Our target was a DNA-binding transcriptional regulator of the Xre family, from Oscillospiraceae, possibly a single domain of it: MRAYHPGDDCGRIVFDPDEIMRKRGLTDAGLCRRAQIRPEQLRRYRQNKIRFVTLDVAERLCFALECQFTDIFHYLPPAEDSAAGEDSAAAGEQGAPGKQAF

We started from this 93-residue minibinder: SVAPKISELKDAKADIDDLKYDLERKAKDPEIRKRPEVQEVFSLIATFESRFDSIKADYNATGKISAAKYKGLKNLMYTIGQKANALFRLLRQ

Predicted starting complex, target first:
Amino acid sequence: MRAYHPGDDCGRIVFDPDEIMRKRGLTDAGLCRRAQIRPEQLRRYRQNKIRFVTLDVAERLCFALECQFTDIFHYLPPAEDSAAGEDSAAAGEQGAPGKQAF
Amino acid sequence: SVAPKISELKDAKADIDDLKYDLERKAKDPEIRKRPEVQEVFSLIATFESRFDSIKADYNATGKISAAKYKGLKNLMYTIGQKANALFRLLRQ
Repeated sequence: MRAYHPGDDCGRIVFDPDEIMRKRGLTDAGLCRRAQIRPEQLRRYRQNKIRFVTLDVAERLCFALECQFTDIFHYLPPAEDSAAGEDSAAAGEQGAPGKQAF
Repeated sequence: SVAPKISELKDAKADIDDLKYDLERKAKDPEIRKRPEVQEVFSLIATFESRFDSIKADYNATGKISAAKYKGLKNLMYTIGQKANALFRLLRQ
């Protein structure tokens, strides 16, 4: 049984509604309408860019898709050798000062 | 810790924008909107927006994001999320 300590790699939660959406015959636009979320919001969820989700949004998604939370939000445990096996460059966006303005 | 990135700042703002949109719809009724717990969340969102704008202005002027200000903004975002979760449950009745 694991205990969390600060700095631990806990893996991640990812949003992936595709299997359920295929079962329900829903497009992204259809899901957005039924769950009353914005298309930009769904895009960020799919890109794993969100930092939190309200229970309200999660409930609307499950209601619209007629599914369980774990059908669309998946826990991916940390890799056993994550430090040794993952050399992916940081995939974060880098804004050079002159390239991005708000 | 890693220096804050502009994309992380934009993502945090987008999450707050989504939450604000939901809160505005749930508080369309003036009787709901005037409730102290609703006003509290709107006030925290306004504070987030002000601090975000300040950080954005600093970035546009200097190309840098203060790690301390970014951490504070991120902590505020999580506080807003916690209070909004509790509030949305209260408003479901």

All the structures and binding effects here were predicted by a model, and none should be taken as an experimental result.

The starting site was rich in arginine. Along the binder's first helix, E8 paired with target R51, D15 with R44, D18 with R38 and R44, and D22 with R60. Binder L19 and M77 rested on F52, an aromatic residue in a target loop. The binder's fourth helix lay along target T54, L55 and D56, and its R92 paired with target E59. Each round modified the current lead and was compared with it.

## Round 1: A14 and N85

A14->R + N85->I, predicted call: far worse. The model could no longer place the binder with confidence. In the first helix, A14 had sat against target R44, so an arginine there may have met repulsion. In the fourth, N85 had hydrogen-bonded to the backbone of target L55, which an isoleucine side chain cannot do. Either could have been responsible.

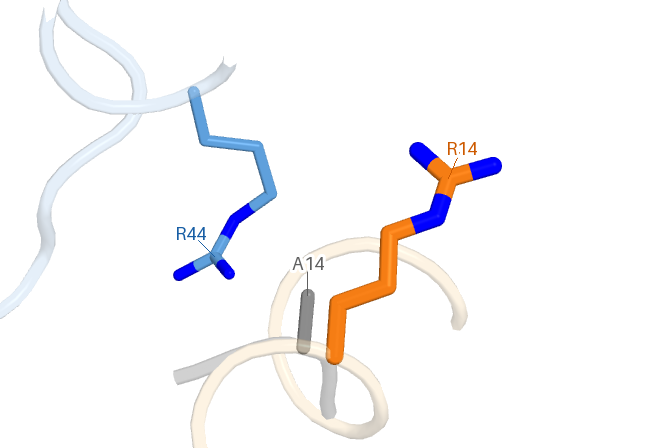
A14->R beside target R44, with the old side chain in gray, the new one in orange and the target in blue. Each close-up shows one of several predicted models, with close polar atoms joined by dashes; some don't hold up in repeat predictions, and the text doesn't count them.

## Round 2: D22 and R25

For the D22->I + R25->P variant, the predicted strength of binding shrank drastically. Again, no reliable pose emerged. The substitutions removed D22's salt bridge to target R60 and R25's hydrogen bond to target Q36. Proline also lacks the backbone NH that a helix relies on, making it a plausible, though unproven, culprit.

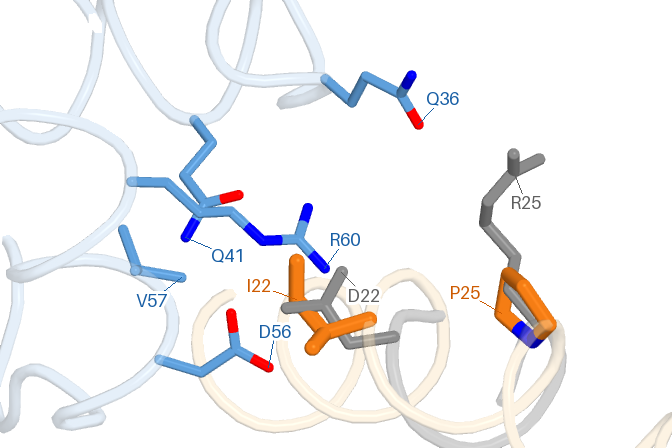
D22->I + R25->P with target Q36, D56 and R60.

## Round 3: A14 and D22

A14->E + D22->Y seemed to leave predicted affinity intact. E14 added a salt bridge to target R44. Y22 gave up the one to R60, but spread across target I37, R38, Q41 and V57, hydrogen-bonding to Q41 and the R38 backbone. Meanwhile, binder R25 and K26 lost their polar partners. Gains and losses may have cancelled, and the starting design stayed.

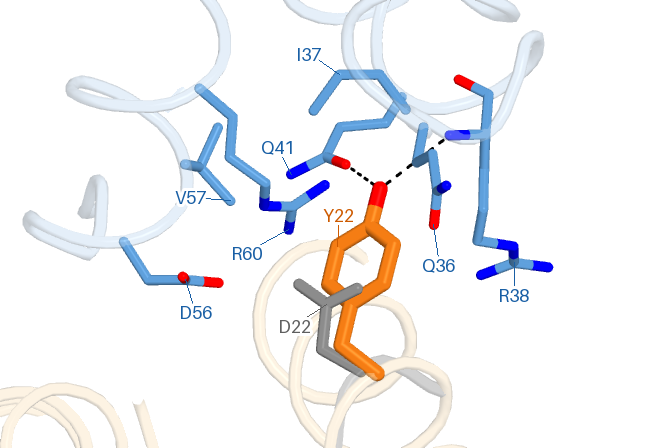
D22->Y among target I37, R38, Q41, V57 and R60.

## Round 4: D11

D11->F, predicted call: better. The first-helix aspartate had leaned on target K49, whereas phenylalanine lay against both K49 and R51. An acid might look like the natural partner, but lysine and arginine also have long hydrocarbon stems that an aromatic ring can cover, which probably helped. The binder shifted, bringing its I16 onto target F52 while its M77 left R51. This became the current lead.

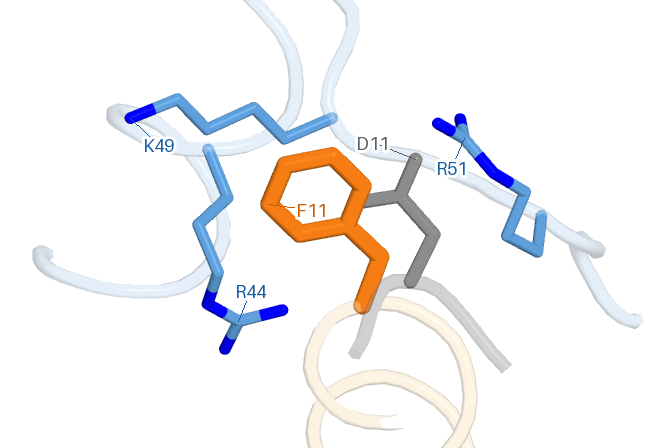
D11->F with target R44, K49 and R51.

## Round 5: R25

For the R25->N variant, the predicted strength of binding persisted. Arginine had hydrogen-bonded to the backbone of target Q36, but it also sat near the positive R60. The shorter asparagine made no lasting contact, so it perhaps shed a benefit and a penalty together. The lead kept R25.

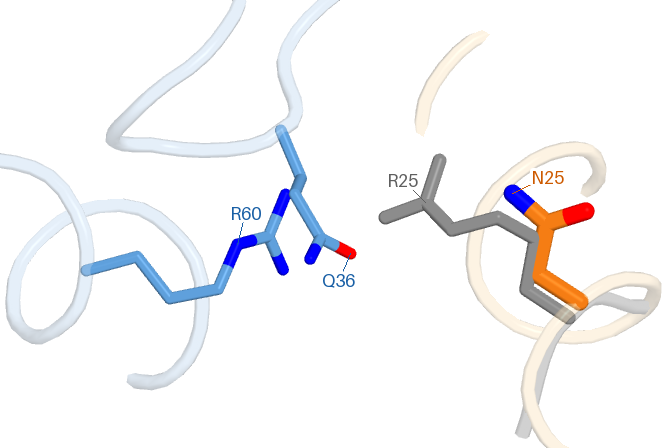
R25->N near target Q36 and R60.

## Round 6: D22

D22->Q seemed to diminish predicted affinity sharply. Aspartate had paired with target R60, despite lying near the acidic D56. Glutamine hydrogen-bonded to R60 and the Q36 backbone instead, and binder K26 lost its salt bridge to D56. Lost charge pairing is only a partial explanation, because round 3 had tolerated tyrosine here, albeit with broader packing and a second substitution.

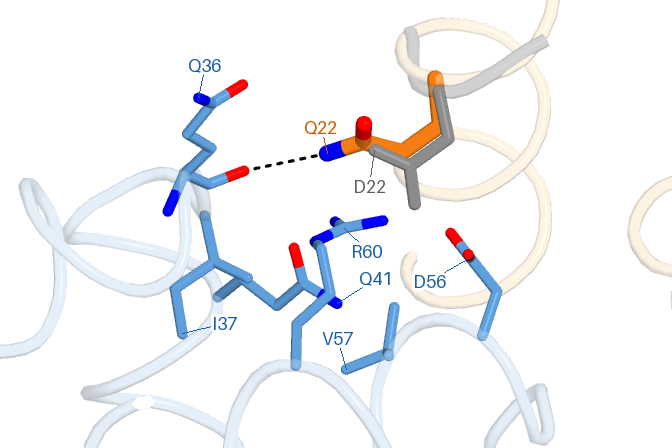
D22->Q with target Q36, D56 and R60.

## Round 7: I6 and A12

I6->V + A12->V, predicted call: better. Near the start of the first helix, I6 had made no consistent contact, but V6 met Q100 and F102 in the target's C-terminal tail. Binder L9 and K10 engaged that tail too. V12 settled against target R51, which alanine had only grazed. The larger interface probably helped, though neither valine can be credited alone. Both were carried forward.

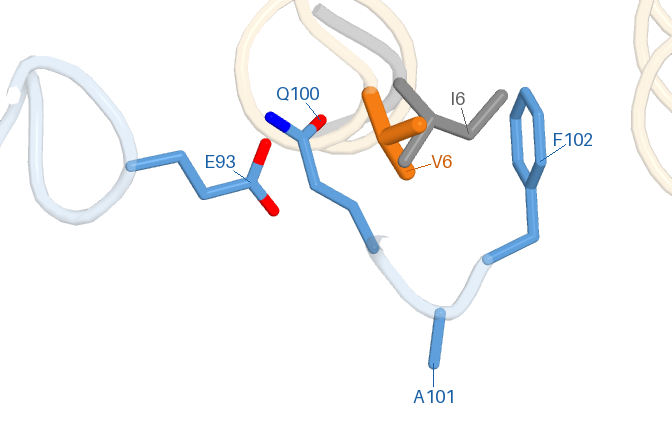
I6->V with target Q100, A101 and F102, the old binder overlaid on the new pose.

## Round 8: K26 and G81

For the K26->R + G81->V variant, the predicted strength of binding grew. K26 had only brushed target D56, and R26 found no regular partner. In the fourth helix, V81 reached target F52, where glycine had offered nothing. That hydrophobic contact is the more obvious explanation, although the pair was tested together. The current lead took both.

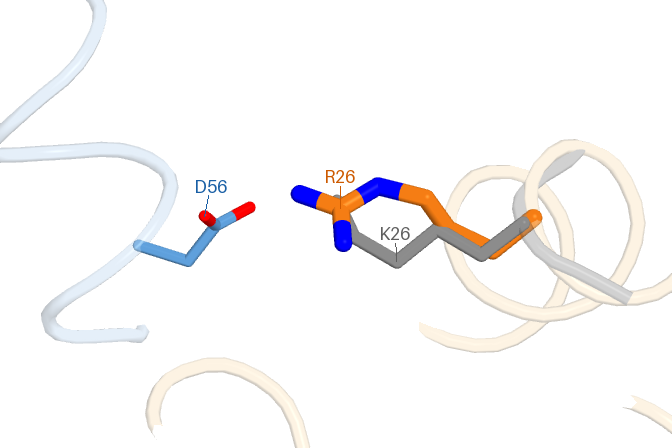
K26->R near target D56.

## Round 9: Y21 and R26

Y21->D + R26->G seemed to diminish predicted affinity. Binder Y21 had rested against target R38, and aspartate exchanged that packing for a salt bridge. Position 26 had no stable contact before or after, but glycine tends to loosen a helix. The lost ring or the added flexibility may have outweighed the new charge pair.

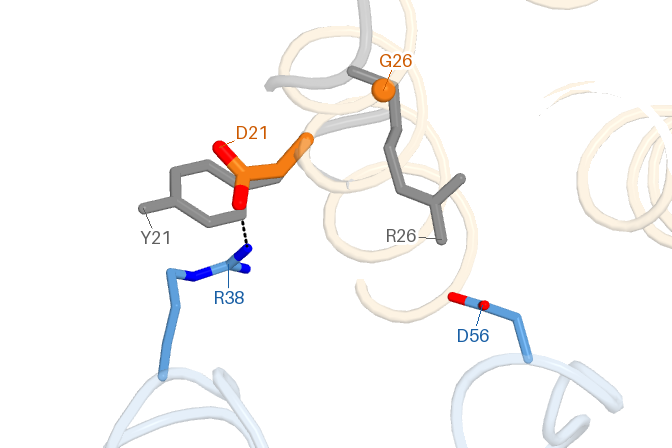
Y21->D + R26->G with target R38 and D56.

## Round 10: V81 and R92

V81->A + R92->N, predicted call: worse. Both sat in the fourth helix. Alanine still touched target F52, though with less surface to offer. R92 had formed salt bridges with target D56 and E59, and the short, neutral asparagine hardly reached them. This acidic patch probably suits a long, positive side chain, but the smaller residue at 81 may share the blame.

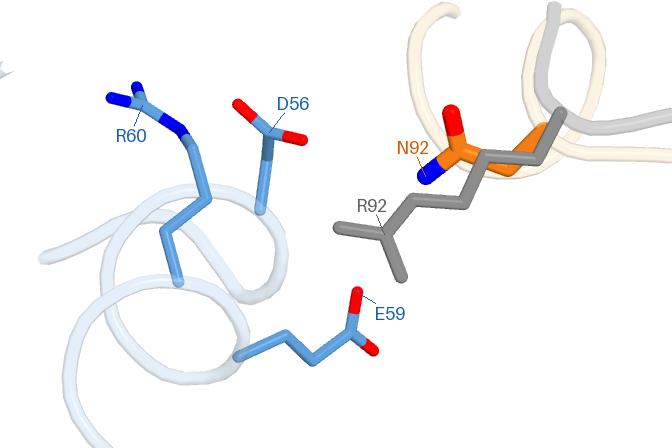
R92->N with target D56, E59 and R60.

## Round 11: Binder F52

For the F52->Y variant, the predicted strength of binding held steady. This was the binder's own F52, in its third helix, lying against target F102. Tyrosine preserved the ring and the contact, and its hydroxyl apparently added nothing. Phenylalanine stayed.

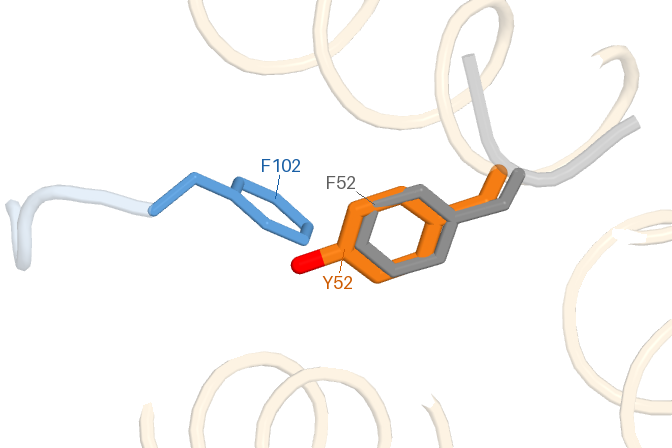
Binder F52->Y beside target F102.

## Round 12: D15

D15->E seemed to diminish predicted affinity severely. In the middle of the first helix, aspartate had paired with target R44 and hydrogen-bonded to the backbone of target R51 and F52. Glutamate lost those bonds and paired with R51 instead, while binder E8 and V12 lost their hold on that arginine. The charge was unchanged, so the extra length probably crowded this spot and disturbed its neighbors.

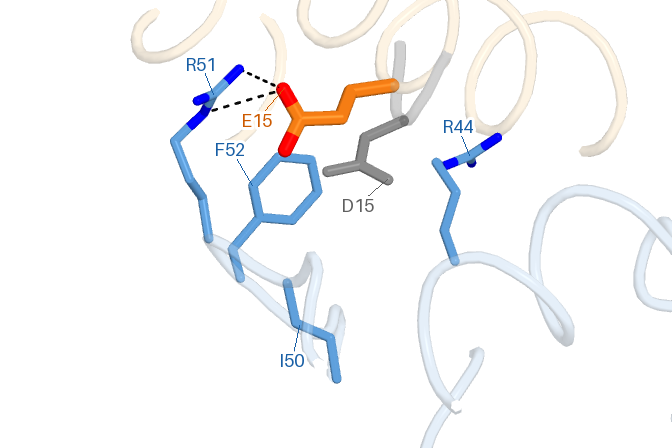
D15->E with target R44, I50, R51 and F52.

## Round 13: K10

K10->R, predicted call: no difference. Like lysine, arginine lay against target F102, but the hydrogen bond to the A101 backbone disappeared. That suggests the bond was dispensable and either long side chain would serve. The lead kept K10.

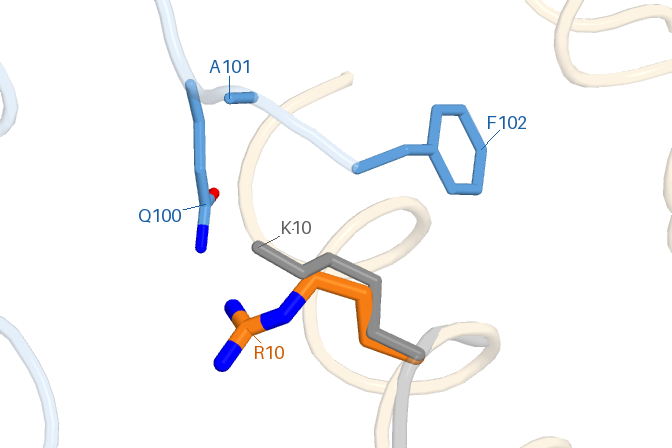
K10->R with target Q100, A101 and F102.

## Round 14: E8 and I55

For the E8->L + I55->K variant, the predicted strength of binding fell steeply. Leucine still touched target R51 but could not supply E8's salt bridge. In the third helix, position 55 only skimmed target F102 with either residue. The missing charge pair may have mattered, or lysine may have unsettled the binder's own hydrophobic packing.

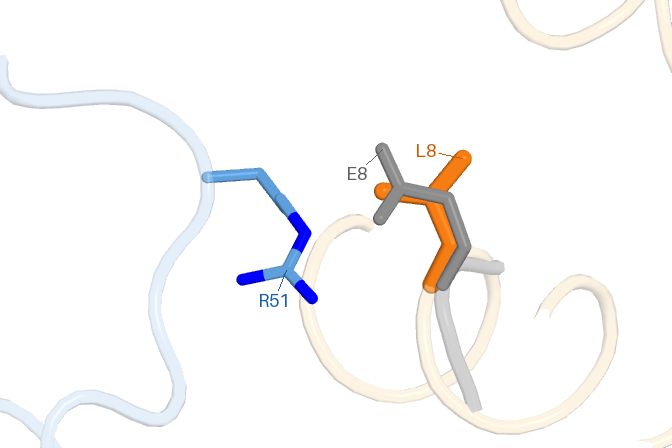
E8->L beside target R51.

## Round 15: Binder F52 and Y59

F52->E + Y59->S seemed to cut predicted affinity heavily. Both third-helix rings had packed against target F102, and Y59 had also hydrogen-bonded to the Q100 backbone. Neither replacement kept a contact. The pose moved and binder V6 lost the tail as well, suggesting that these rings helped form a hydrophobic seat for F102.

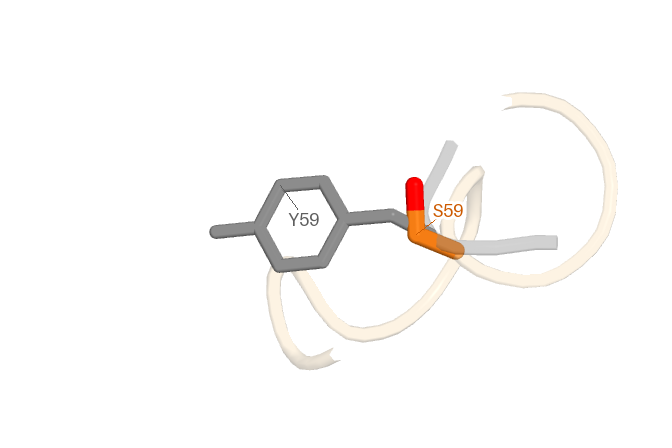
Y59->S, with the old binder overlaid on the new pose and no target residue close enough to draw.

## Round 16: R25 and binder F52

R25->I + F52->A, predicted call: far worse. I25 made no contact, and A52 no longer reached target F102. Once more the pose moved and binder V6 came away from the tail. Since round 5 had tolerated losing R25, while tyrosine had served at 52, the missing aromatic ring is the likelier cause.

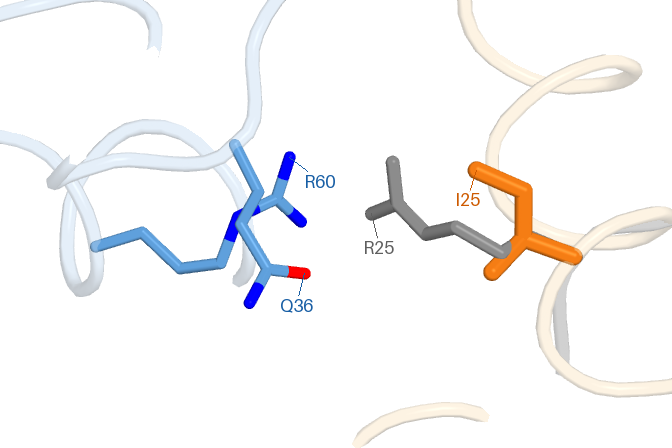
R25->I near target Q36 and R60.

## Round 17: Y21

For the Y21->H variant, the predicted strength of binding persisted. Histidine lay against target R38 much as tyrosine had, so a smaller flat ring apparently sufficed. Tyrosine remained in the lead.

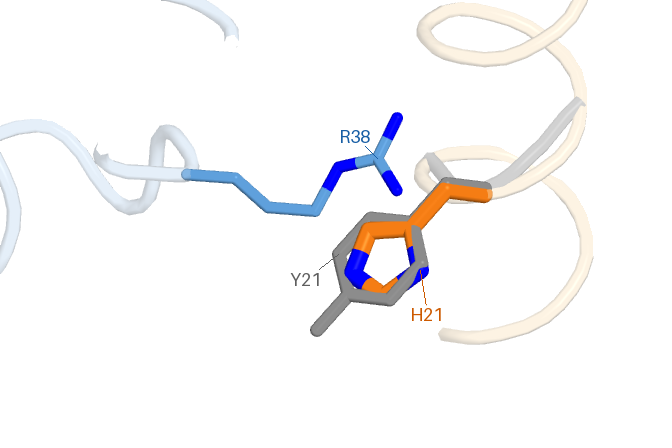
Y21->H beside target R38.

## Round 18: L19 and I65

L19->G + I65->F seemed to diminish predicted affinity greatly. Glycine gave up L19's packing against target F52 and T54, and may have weakened the first helix. In a binder loop, F65 touched target F102 just as isoleucine had, though its bulk could have strained the fit. We cannot separate these effects.

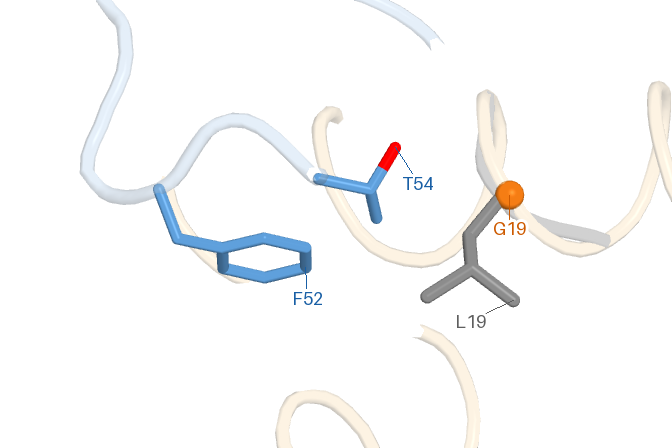
L19->G with target F52 and T54.

## Round 19: S7 and D15

S7->E + D15->G, predicted call: better. Serine had had no regular partner, and E7 joined E8 in pairing with target R51. G15 surrendered aspartate's salt bridge to R44 and its hydrogen bonds to the target backbone, and binder L19 lost its packing too. The new charge pair may have compensated, or glycine may have relieved a tight spot, which would fit round 12. The contacts do not settle it. Both substitutions were kept.

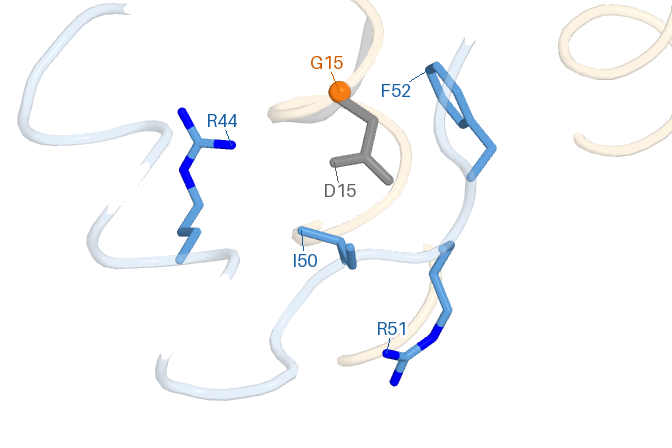
D15->G with target R44, I50, R51 and F52.

## What the predictions favored

That last variant was the best overall. It carried I6->V + S7->E + D11->F + A12->V + D15->G + K26->R + G81->V, and was predicted to bind far better than the start, with a confidently modelled interface.

Here is its sequence: SVAPKVEELKFVKAGIDDLKYDLERRAKDPEIRKRPEVQEVFSLIATFESRFDSIKADYNATGKISAAKYKGLKNLMYTIVQKANALFRLLRQ

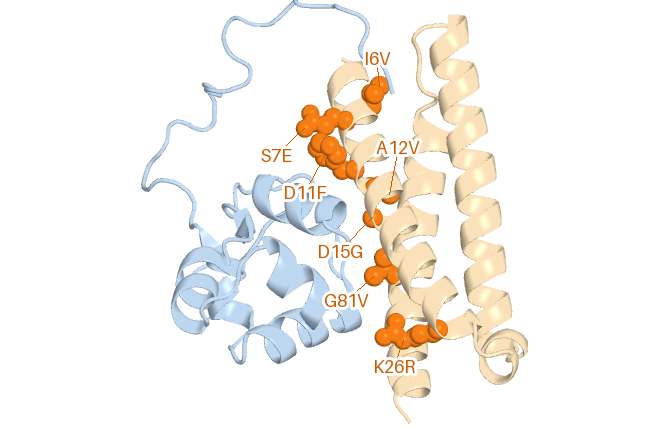
The final complex, with the target in pale blue, the binder in pale orange and the side chains that differ from the start as orange spheres.

So what did this target want? Around its arginines, the predictions favored both charge and packing. Binder acids at 7 and 8 faced R51, D18 faced R38 and R44, and D22 faced R60. Alongside them, F11 and V12 covered the K49–R51 stretch, and a ring at 21 covered R38. At the target's acidic D56 and E59, the preference ran to long, positive side chains such as R92.

The target's phenylalanines drew hydrophobic partners. Binder I16, M77 and V81 met target F52, while V6, L9, I65 and the aromatic rings at binder 52 and 59 gathered around target F102.

The predictions argued against lengthening position 15 to glutamate, putting glutamine at 22, or stripping the rings that held F102. With less certainty, because these came in pairs, they also disfavored arginine at 14, a hydrophobic residue in place of E8 or N85, and proline at 25 or glycine at 19 or 26 in the first helix.